# Side-chain changes in a minibinder against a prophage protein

A glycine flanked by two more glycines offers its bare backbone in a loop of the target, a prophage protein from Pseudomonadota. Beside it, strands carry a mixture of hydrophobic and charged side chains.

Target sequence: MIAILNNAKGRVGVNQLKRLVVSGLLFASFGANAECWIIGDLKGQEASSSDGYNYKLSSIPDTFHLVISKEKADLILAKDGIGGGIDYYPLSPNAMMGRSYRDGQLTLVTWAISNDGKVIHTRTISRSDIGSFTGSFVGNVKGKC

The 63-residue starting binder: MRKLKEILEDPDYEEVIMKYSDESDRYLLFPKPKPGKGSVFPDQYESVLDENGEIVFKPIKNF

Structure prediction before any mutation:
């Protein structure tokens, strides 16, 4: 009866392969359910260690695609379709957070889409040996992508 | 990709800090922008080798 159990074990291996393929297909289709916003016109205020944390008016001139799905989120530069290297996490259907920690530099970000056609962004960069930054911005949702 | 001299001579930079990263085993560049030339996405670079084996600097994306 041991040889029969080894045969059943082989059939389980085939079923594992079928599940992996199905999981791969579901994972590949995951992006089709994502929300995508075109955002821009980001204006706000910032302060940095470079001038003693004096708050000043600031803007972010770039246009982005903000992509949020149930399990993944990303920010993509619209002009070239390239991501920014921050690990983004969805917090809700219309909000995400991101973090990056590399070489002692911490970057923390938030992005949220408002029902009034606005996008809200915050950014913190902390690295004591080269400088620190805080900023808060409001922009416009220019469309869906 | 930029050469070190190109970055050091960039008219938008006031100074450039270079550090060796034990974590990535690369040189990192942290330009300090001149007043009015900064960005909420600060320029940062890491060393890489080009096709000829020469050291050049690739932008680090952080947005």
């Amino acid at each position: 009866m041991i040889a029969i159990l080894n045969n059943a074990k082989g059939r389980v291996g085939v079923n594992q392969l079928k599940r992996l393929v199905v999981s791969g297909l579901l994972f590949a289709s995951f992006g089709a359910n994502a929300e995508c916003w075109i955002i821009g016109d980001l204006k706000g205020q910032e302060a940095s260690s470079s001038d003693g944390y004096n708050y000043k008016l600031s803007s972010i001139p770039d246009t982005f695609h903000l992509v949020i799905s149930k399990e993944k989120a990303d920010l993509i530069l619209a002009k070239d379709g390239i991501g920014g290297g921050i690990d983004y996490y969805p917090l809700s259907p219309n909000a995400m957070m991101g973090r990056s920690y590399r070489d002692g530099q911490l970057t923390l970000v938030t992005w949220a889409i408002s029902n009034d056609g606005k996008v809200i962004h915050t950014r913190t960069i902390s690295r004591s040996d080269i400088g620190s930054f805080t900023g808060s911005f409001v922009g416009n949702v220019k469309g869906k992508c | 990709m930029r050469k070190l001299k190109e970055i050091l001579e960039d008219p938008d930079y006031e100074e450039v800090i270079m550090k060796y990263s034990d974590e990535s085993d690369r040189y990192l560049l942290f330009p300090k922008p001149k007043p009015g030339k900064g960005s909420v996405f600060p320029d940062q670079y890491e060393s890489v080798l080009d096709e000829n084996g020469e050291i050049v600097f690739k932008p680090i994306k952080n947005f």

All structures and outcomes here come from computation, not from measurement.

## Step 1: E23V and L28F

What verdict would you give E23V with L28F?

Prediction: Unfavourable; binding goes down. In the starting binder, Glu23 hydrogen-bonds to the backbone of target Asp103, and Leu28 rests against that residue. Valine removes a like-charge pairing but cannot make the side-chain bond. The variant has no reliable pose, so the cause is uncertain.

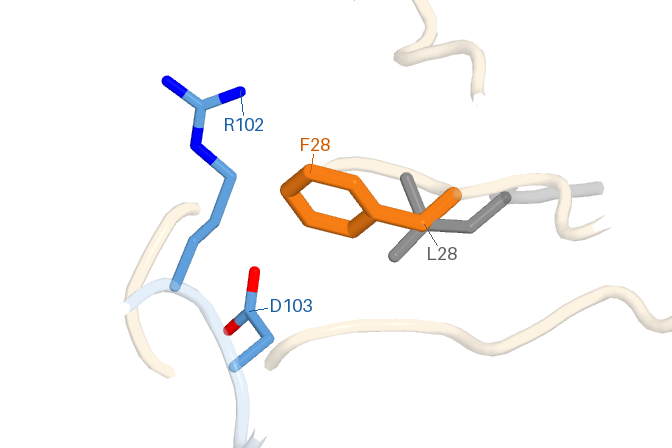
L28F near target Arg102 and Asp103, with the old side chain gray, the new one orange and target residues blue. Each close-up shows one of several predicted models, with close polar atoms joined by dashes; the description keeps to bonds found in a majority of the models.

## Step 2: F30A

Would swapping in F30A be an upgrade?

Prediction: No, a downgrade. Binder Phe30 lies against target Arg127 and Ile130. Alanine is probably too small to cover them, although the variant cannot be placed confidently.

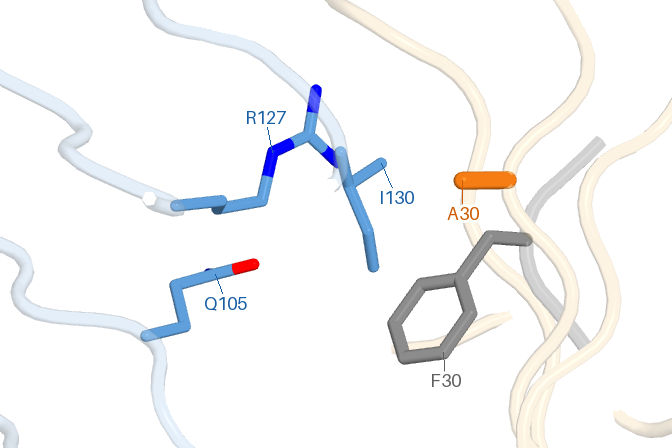
F30A with target Gln105, Arg127 and Ile130.

## Step 3: F30Q and F41L

What do F30Q and F41L mean for target engagement?

Prediction: Probably weaker engagement. The binder gives up both the Phe30 ring and the Phe41 ring, which meets target Ile60, Phe64 and Arg123. No dependable pose emerges, and either loss could be responsible.

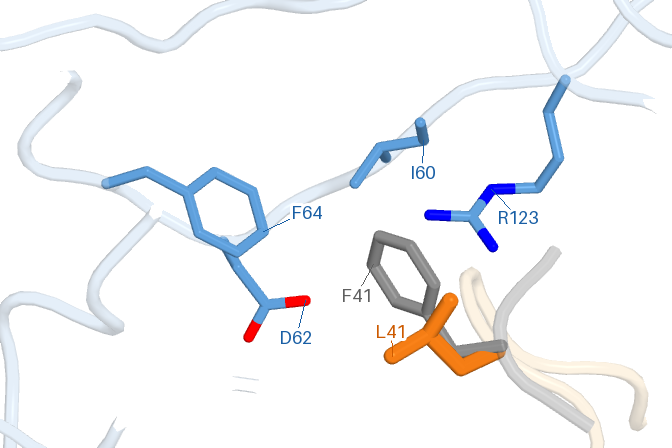
F41L laid onto the earlier pose, with target Ile60, Phe64 and Arg123.

## Step 4: L28Q and N62H

Is complex formation favoured or disfavoured by L28Q with N62H?

Prediction: Neither; it is about the same. Binder Gln28 gains hydrogen bonds to target Asp103 and Arg127, while His62 loses those Asn62 makes to target Gly84, Thr107 and Arg123. Gains and losses may cancel in the shifted pose. Neither change is kept.

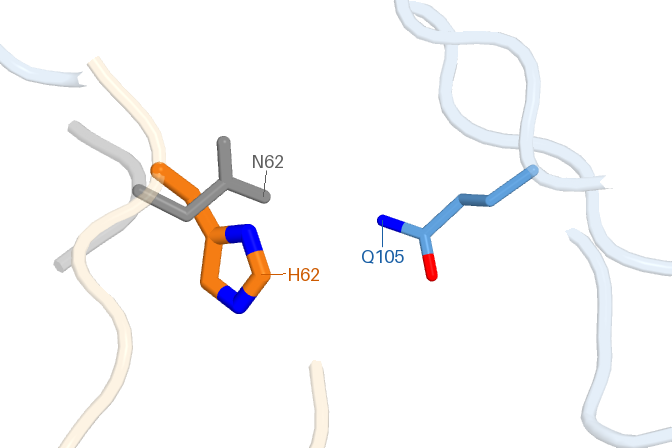
N62H near target Gln105, with the old binder laid onto the new pose.

## Step 5: N62Y

Would the N62Y variant lose grip on the target?

Prediction: No, its grip stays about the same. Binder Tyr62 hydrogen-bonds to target Gln105 and leans on Thr107, perhaps making up for the asparagine's lost bonds. The change is not kept.

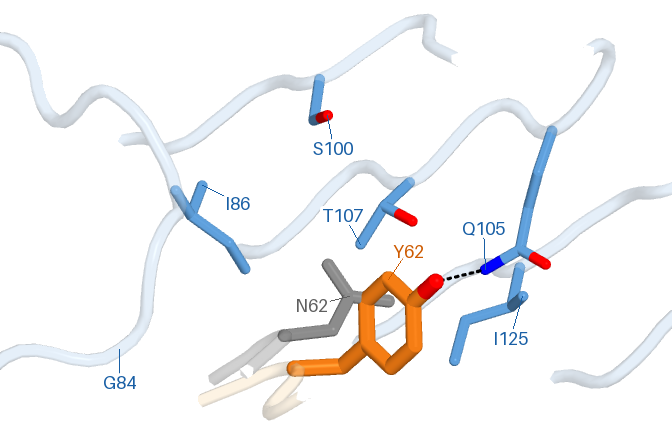
N62Y with target Gly84, Gln105 and Thr107.

## Step 6: F63Q

Is F63Q better, worse or the same as the running best?

Prediction: Far worse. Binder Phe63 nestles among target Phe64, Leu75, Leu77, Gly83 and Gly84, pairing its backbone with that of Gly84. Polar glutamine probably suits this greasy pocket poorly, and the variant finds no convincing pose.

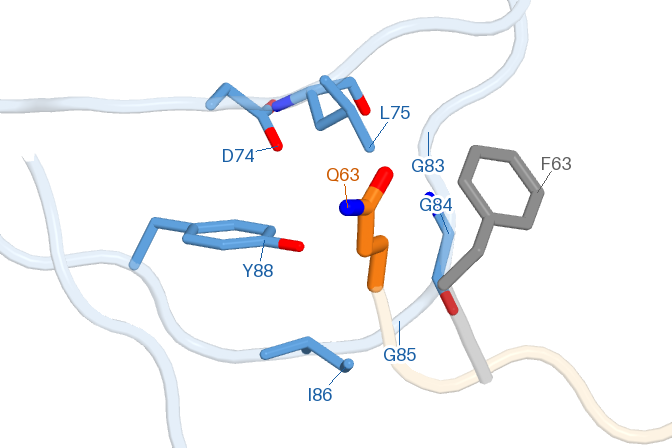
F63Q laid onto the earlier pose, with target Leu75, Gly83 and Gly84.

## Step 7: S21V and F63A

What is your verdict on S21V with F63A?

Prediction: Very unfavourable; binding drops sharply. The binder loses the Phe63 ring and the Ser21 hydroxyl that bonds to target Asp103. Step 6 suggests that losing the ring could suffice, but the changes are not separated and the pose is uncertain.

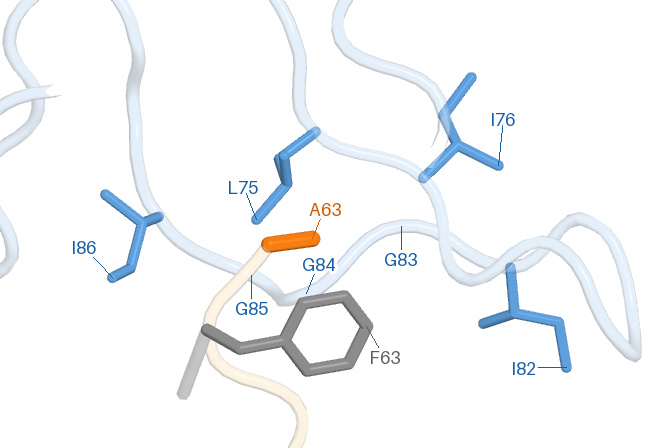
F63A laid onto the earlier pose, with target Leu75, Gly83 and Gly84.

## Step 8: K61R

Suppose someone swaps in K61R. Is that an upgrade?

Prediction: Yes, a large upgrade. Like lysine, binder Arg61 touches target Ile82 and Gly84, but it adds a salt bridge to Asp80 and hydrogen bonds to the Ile82 and Gly83 backbones. Its branched tip has several donors, which likely suits this loop's accessible carbonyls. The pose shifts, and K61R becomes the running best.

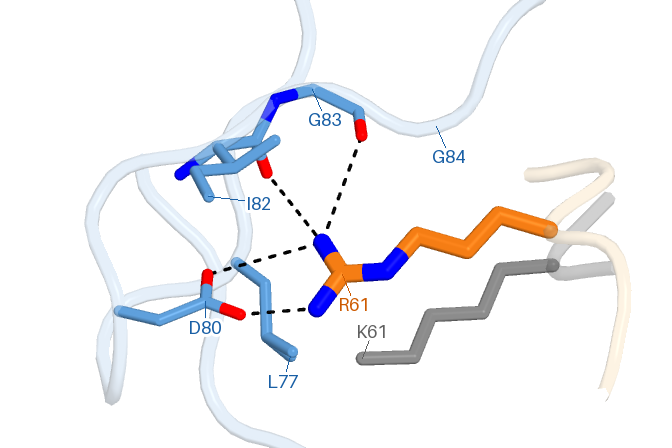
K61R with target Asp80, Ile82 and Gly83, the old binder laid onto the new pose.

## Step 9: D43E

How does D43E affect target engagement?

Prediction: Probably weaker engagement. Neither aspartate nor glutamate at binder position 43 holds a steady target contact. The pose moves, but local contacts do not explain the decline.

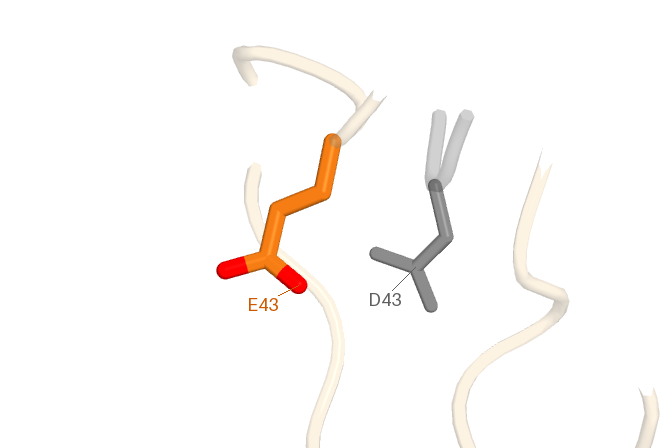
D43E, with no target residue close enough to draw.

## Step 10: P42Y and D43E

Do P42Y and D43E together favour or disfavour complex formation?

Prediction: They favour it. Binder Pro42 touches target Ile125 and Phe133, whereas Tyr42 meets target Ile130 in a shifted pose. Binder Glu43 still has no steady partner. Since D43E alone does worse, the tyrosine likely supplies the benefit, at least alongside Glu43. Both changes join K61R in the running best.

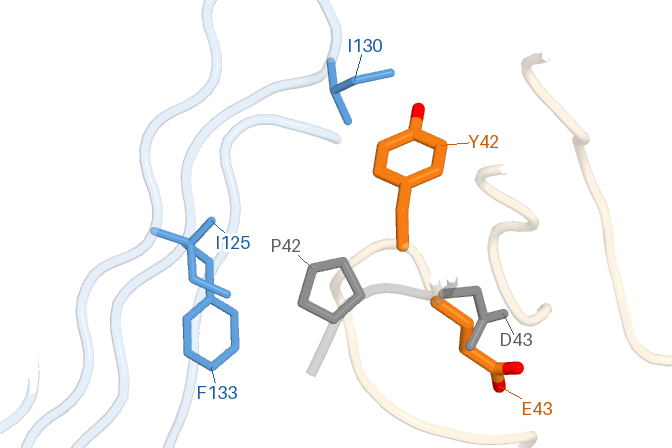
P42Y and D43E with target Ile125, Ile130 and Phe133.

## Step 11: F41D

If the F41D variant were made, would it lose grip?

Prediction: Yes, its grip would loosen greatly. Binder Phe41 now sits against target Ile125, Gly131, Ser132 and Phe133. Aspartate trades these for a salt bridge to target Lys79, apparently a poor substitute for hydrophobic packing.

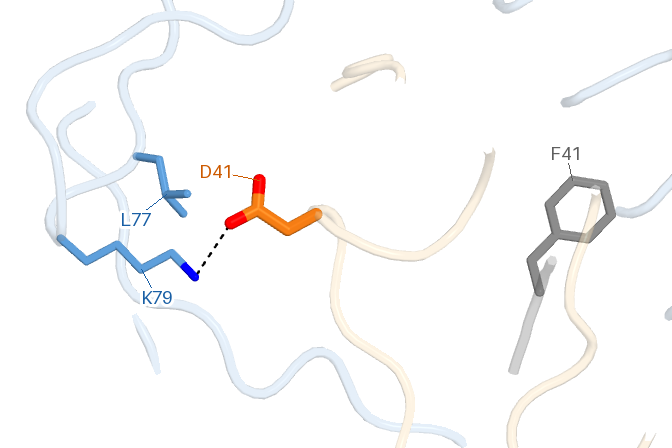
F41D with target Leu77 and Lys79, the old binder laid onto the new pose.

## Step 12: I17R and F63R

Is I17R with F63R better, worse or the same as the running best?

Prediction: Far worse. Binder Arg17 replaces packing against target Ile130 with a bond to its backbone. Binder Arg63 keeps the backbone bond to target Gly84 but leaves Leu75 and Leu77. Charge in that pocket is a plausible cost, though both changes may contribute.

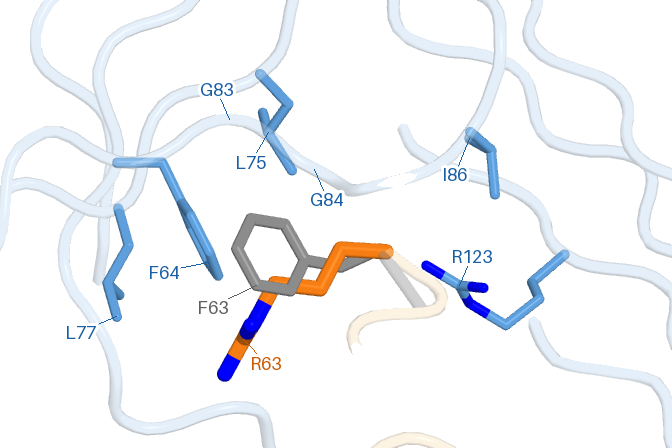
F63R with target Phe64, Leu75, Leu77 and Gly84.

## Step 13: Q44Y

What verdict would you give Q44Y?

Prediction: Strongly unfavourable; binding falls steeply. Binder Gln44 hydrogen-bonds to target Gln105. Tyrosine instead presses against it and bonds to target Asp103, while binder Glu23 loses contact with target Arg102. The slimmer amide may fit this polar patch better.

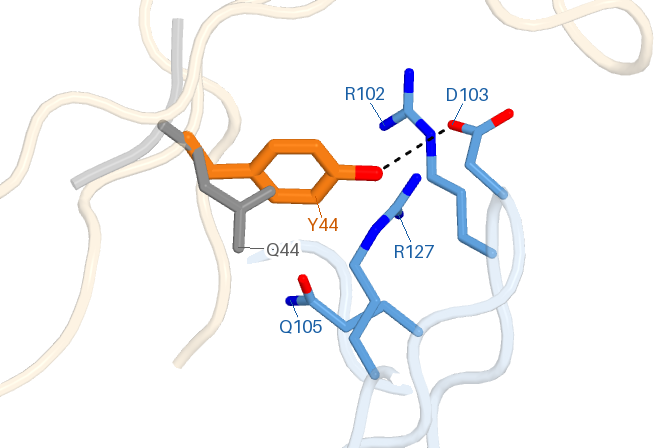
Q44Y with target Arg102, Asp103 and Gln105.

## Step 14: F30Y and Y42F

Would swapping in F30Y and Y42F be an upgrade?

Prediction: No, a large downgrade. With a hydroxyl added, binder residue 30 keeps target Ile130 but loses Arg127. With one removed, binder residue 42 moves from target Ile130 to Ile60 and Phe64. The pose shifts, and neither change can be blamed alone.

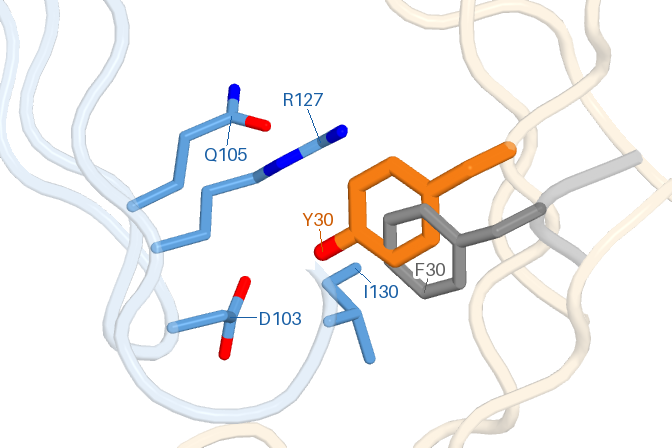
F30Y with target Asp103, Gln105, Arg127 and Ile130.

## Step 15: N62Y

What does N62Y do to engagement in the present running best?

Prediction: Probably much weaker engagement. Binder Tyr62 retains its backbone bond to target Arg123 but loses the bonds to Gly84 and Thr107. Unlike in step 5, it gains none to target Gln105, which may explain why the same change costs more here.

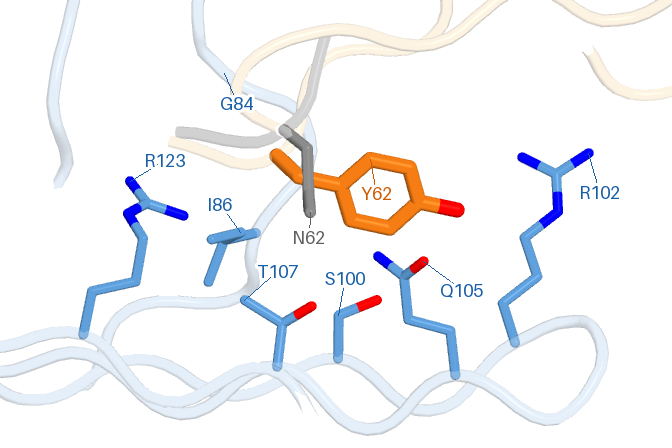
N62Y with target Gly84, Gln105, Thr107 and Arg123.

## Step 16: Q44H and I60Q

Is complex formation favoured or disfavoured by Q44H with I60Q?

Prediction: Strongly disfavoured. The binder loses the bond from Gln44 to target Gln105, and its own Ile60 no longer grazes target Arg102. Neither replacement finds a lasting partner. The lost bond echoes step 13, although I60Q may also matter.

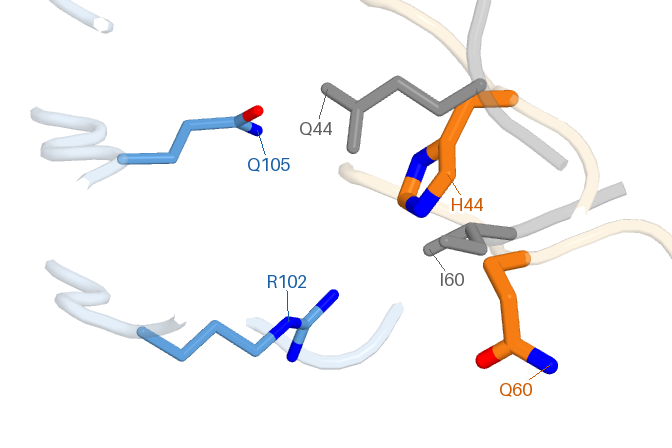
Q44H and I60Q with target Arg102 and Gln105.

## Step 17: S21H

Would the S21H variant lose grip on the target?

Prediction: Yes, its grip would loosen considerably. Binder Ser21 hydrogen-bonds to target Asp103, whereas histidine only rests against it. The bulkier ring may drive the accompanying shift, in which binder Glu23 parts from target Arg102 and Asp103.

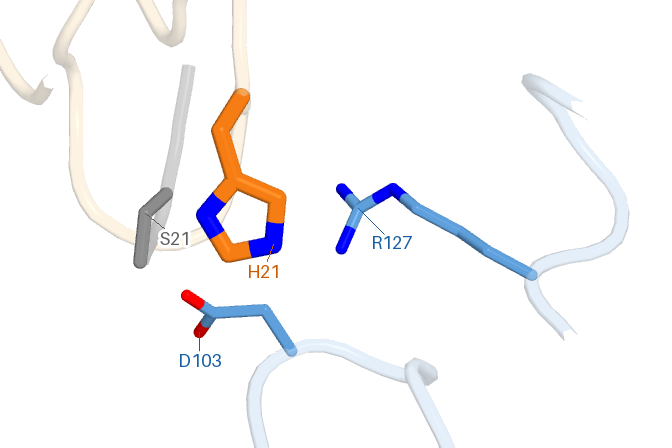
S21H with target Asp103 and Arg127.

## The overall best design

The best design carries P42Y, D43E and K61R. It is predicted to bind far better than the start, with a confidently modelled interface.

Its sequence: MRKLKEILEDPDYEEVIMKYSDESDRYLLFPKPKPGKGSVFYEQYESVLDENGEIVFKPIRNF

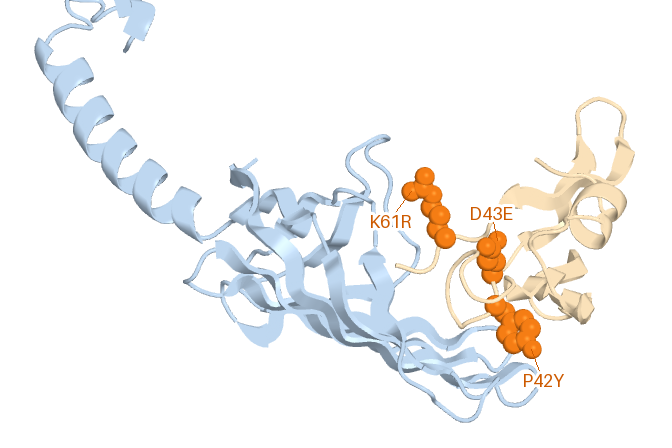
The whole complex, with the target pale blue, the binder pale orange and the P42Y, D43E and K61R side chains as orange spheres.

## What this target wants

The predictions favour a binder tail that clasps the target's glycine-rich loop. Binder Arg61 reaches target Asp80 and the nearby backbone, binder Asn62 bonds to target Gly84, Thr107 and Arg123, and binder Phe63 fills the pocket lined by target Phe64, Leu75 and Leu77.

Around target Ile125, Ile130 and Phe133, they favour aromatic binder residues: Phe30, Phe41 and Tyr42. At target Asp103 and Gln105, they favour compact hydrogen-bonding partners, the binder's Ser21 and Gln44.

The modelled results argue against polar or charged replacements for binder Phe41 and Phe63, against trimming Phe30, and against bulky rings at binder positions 21, 44 and 62. A change tolerated in one design, such as N62Y, can be costly once the rest of the interface has moved.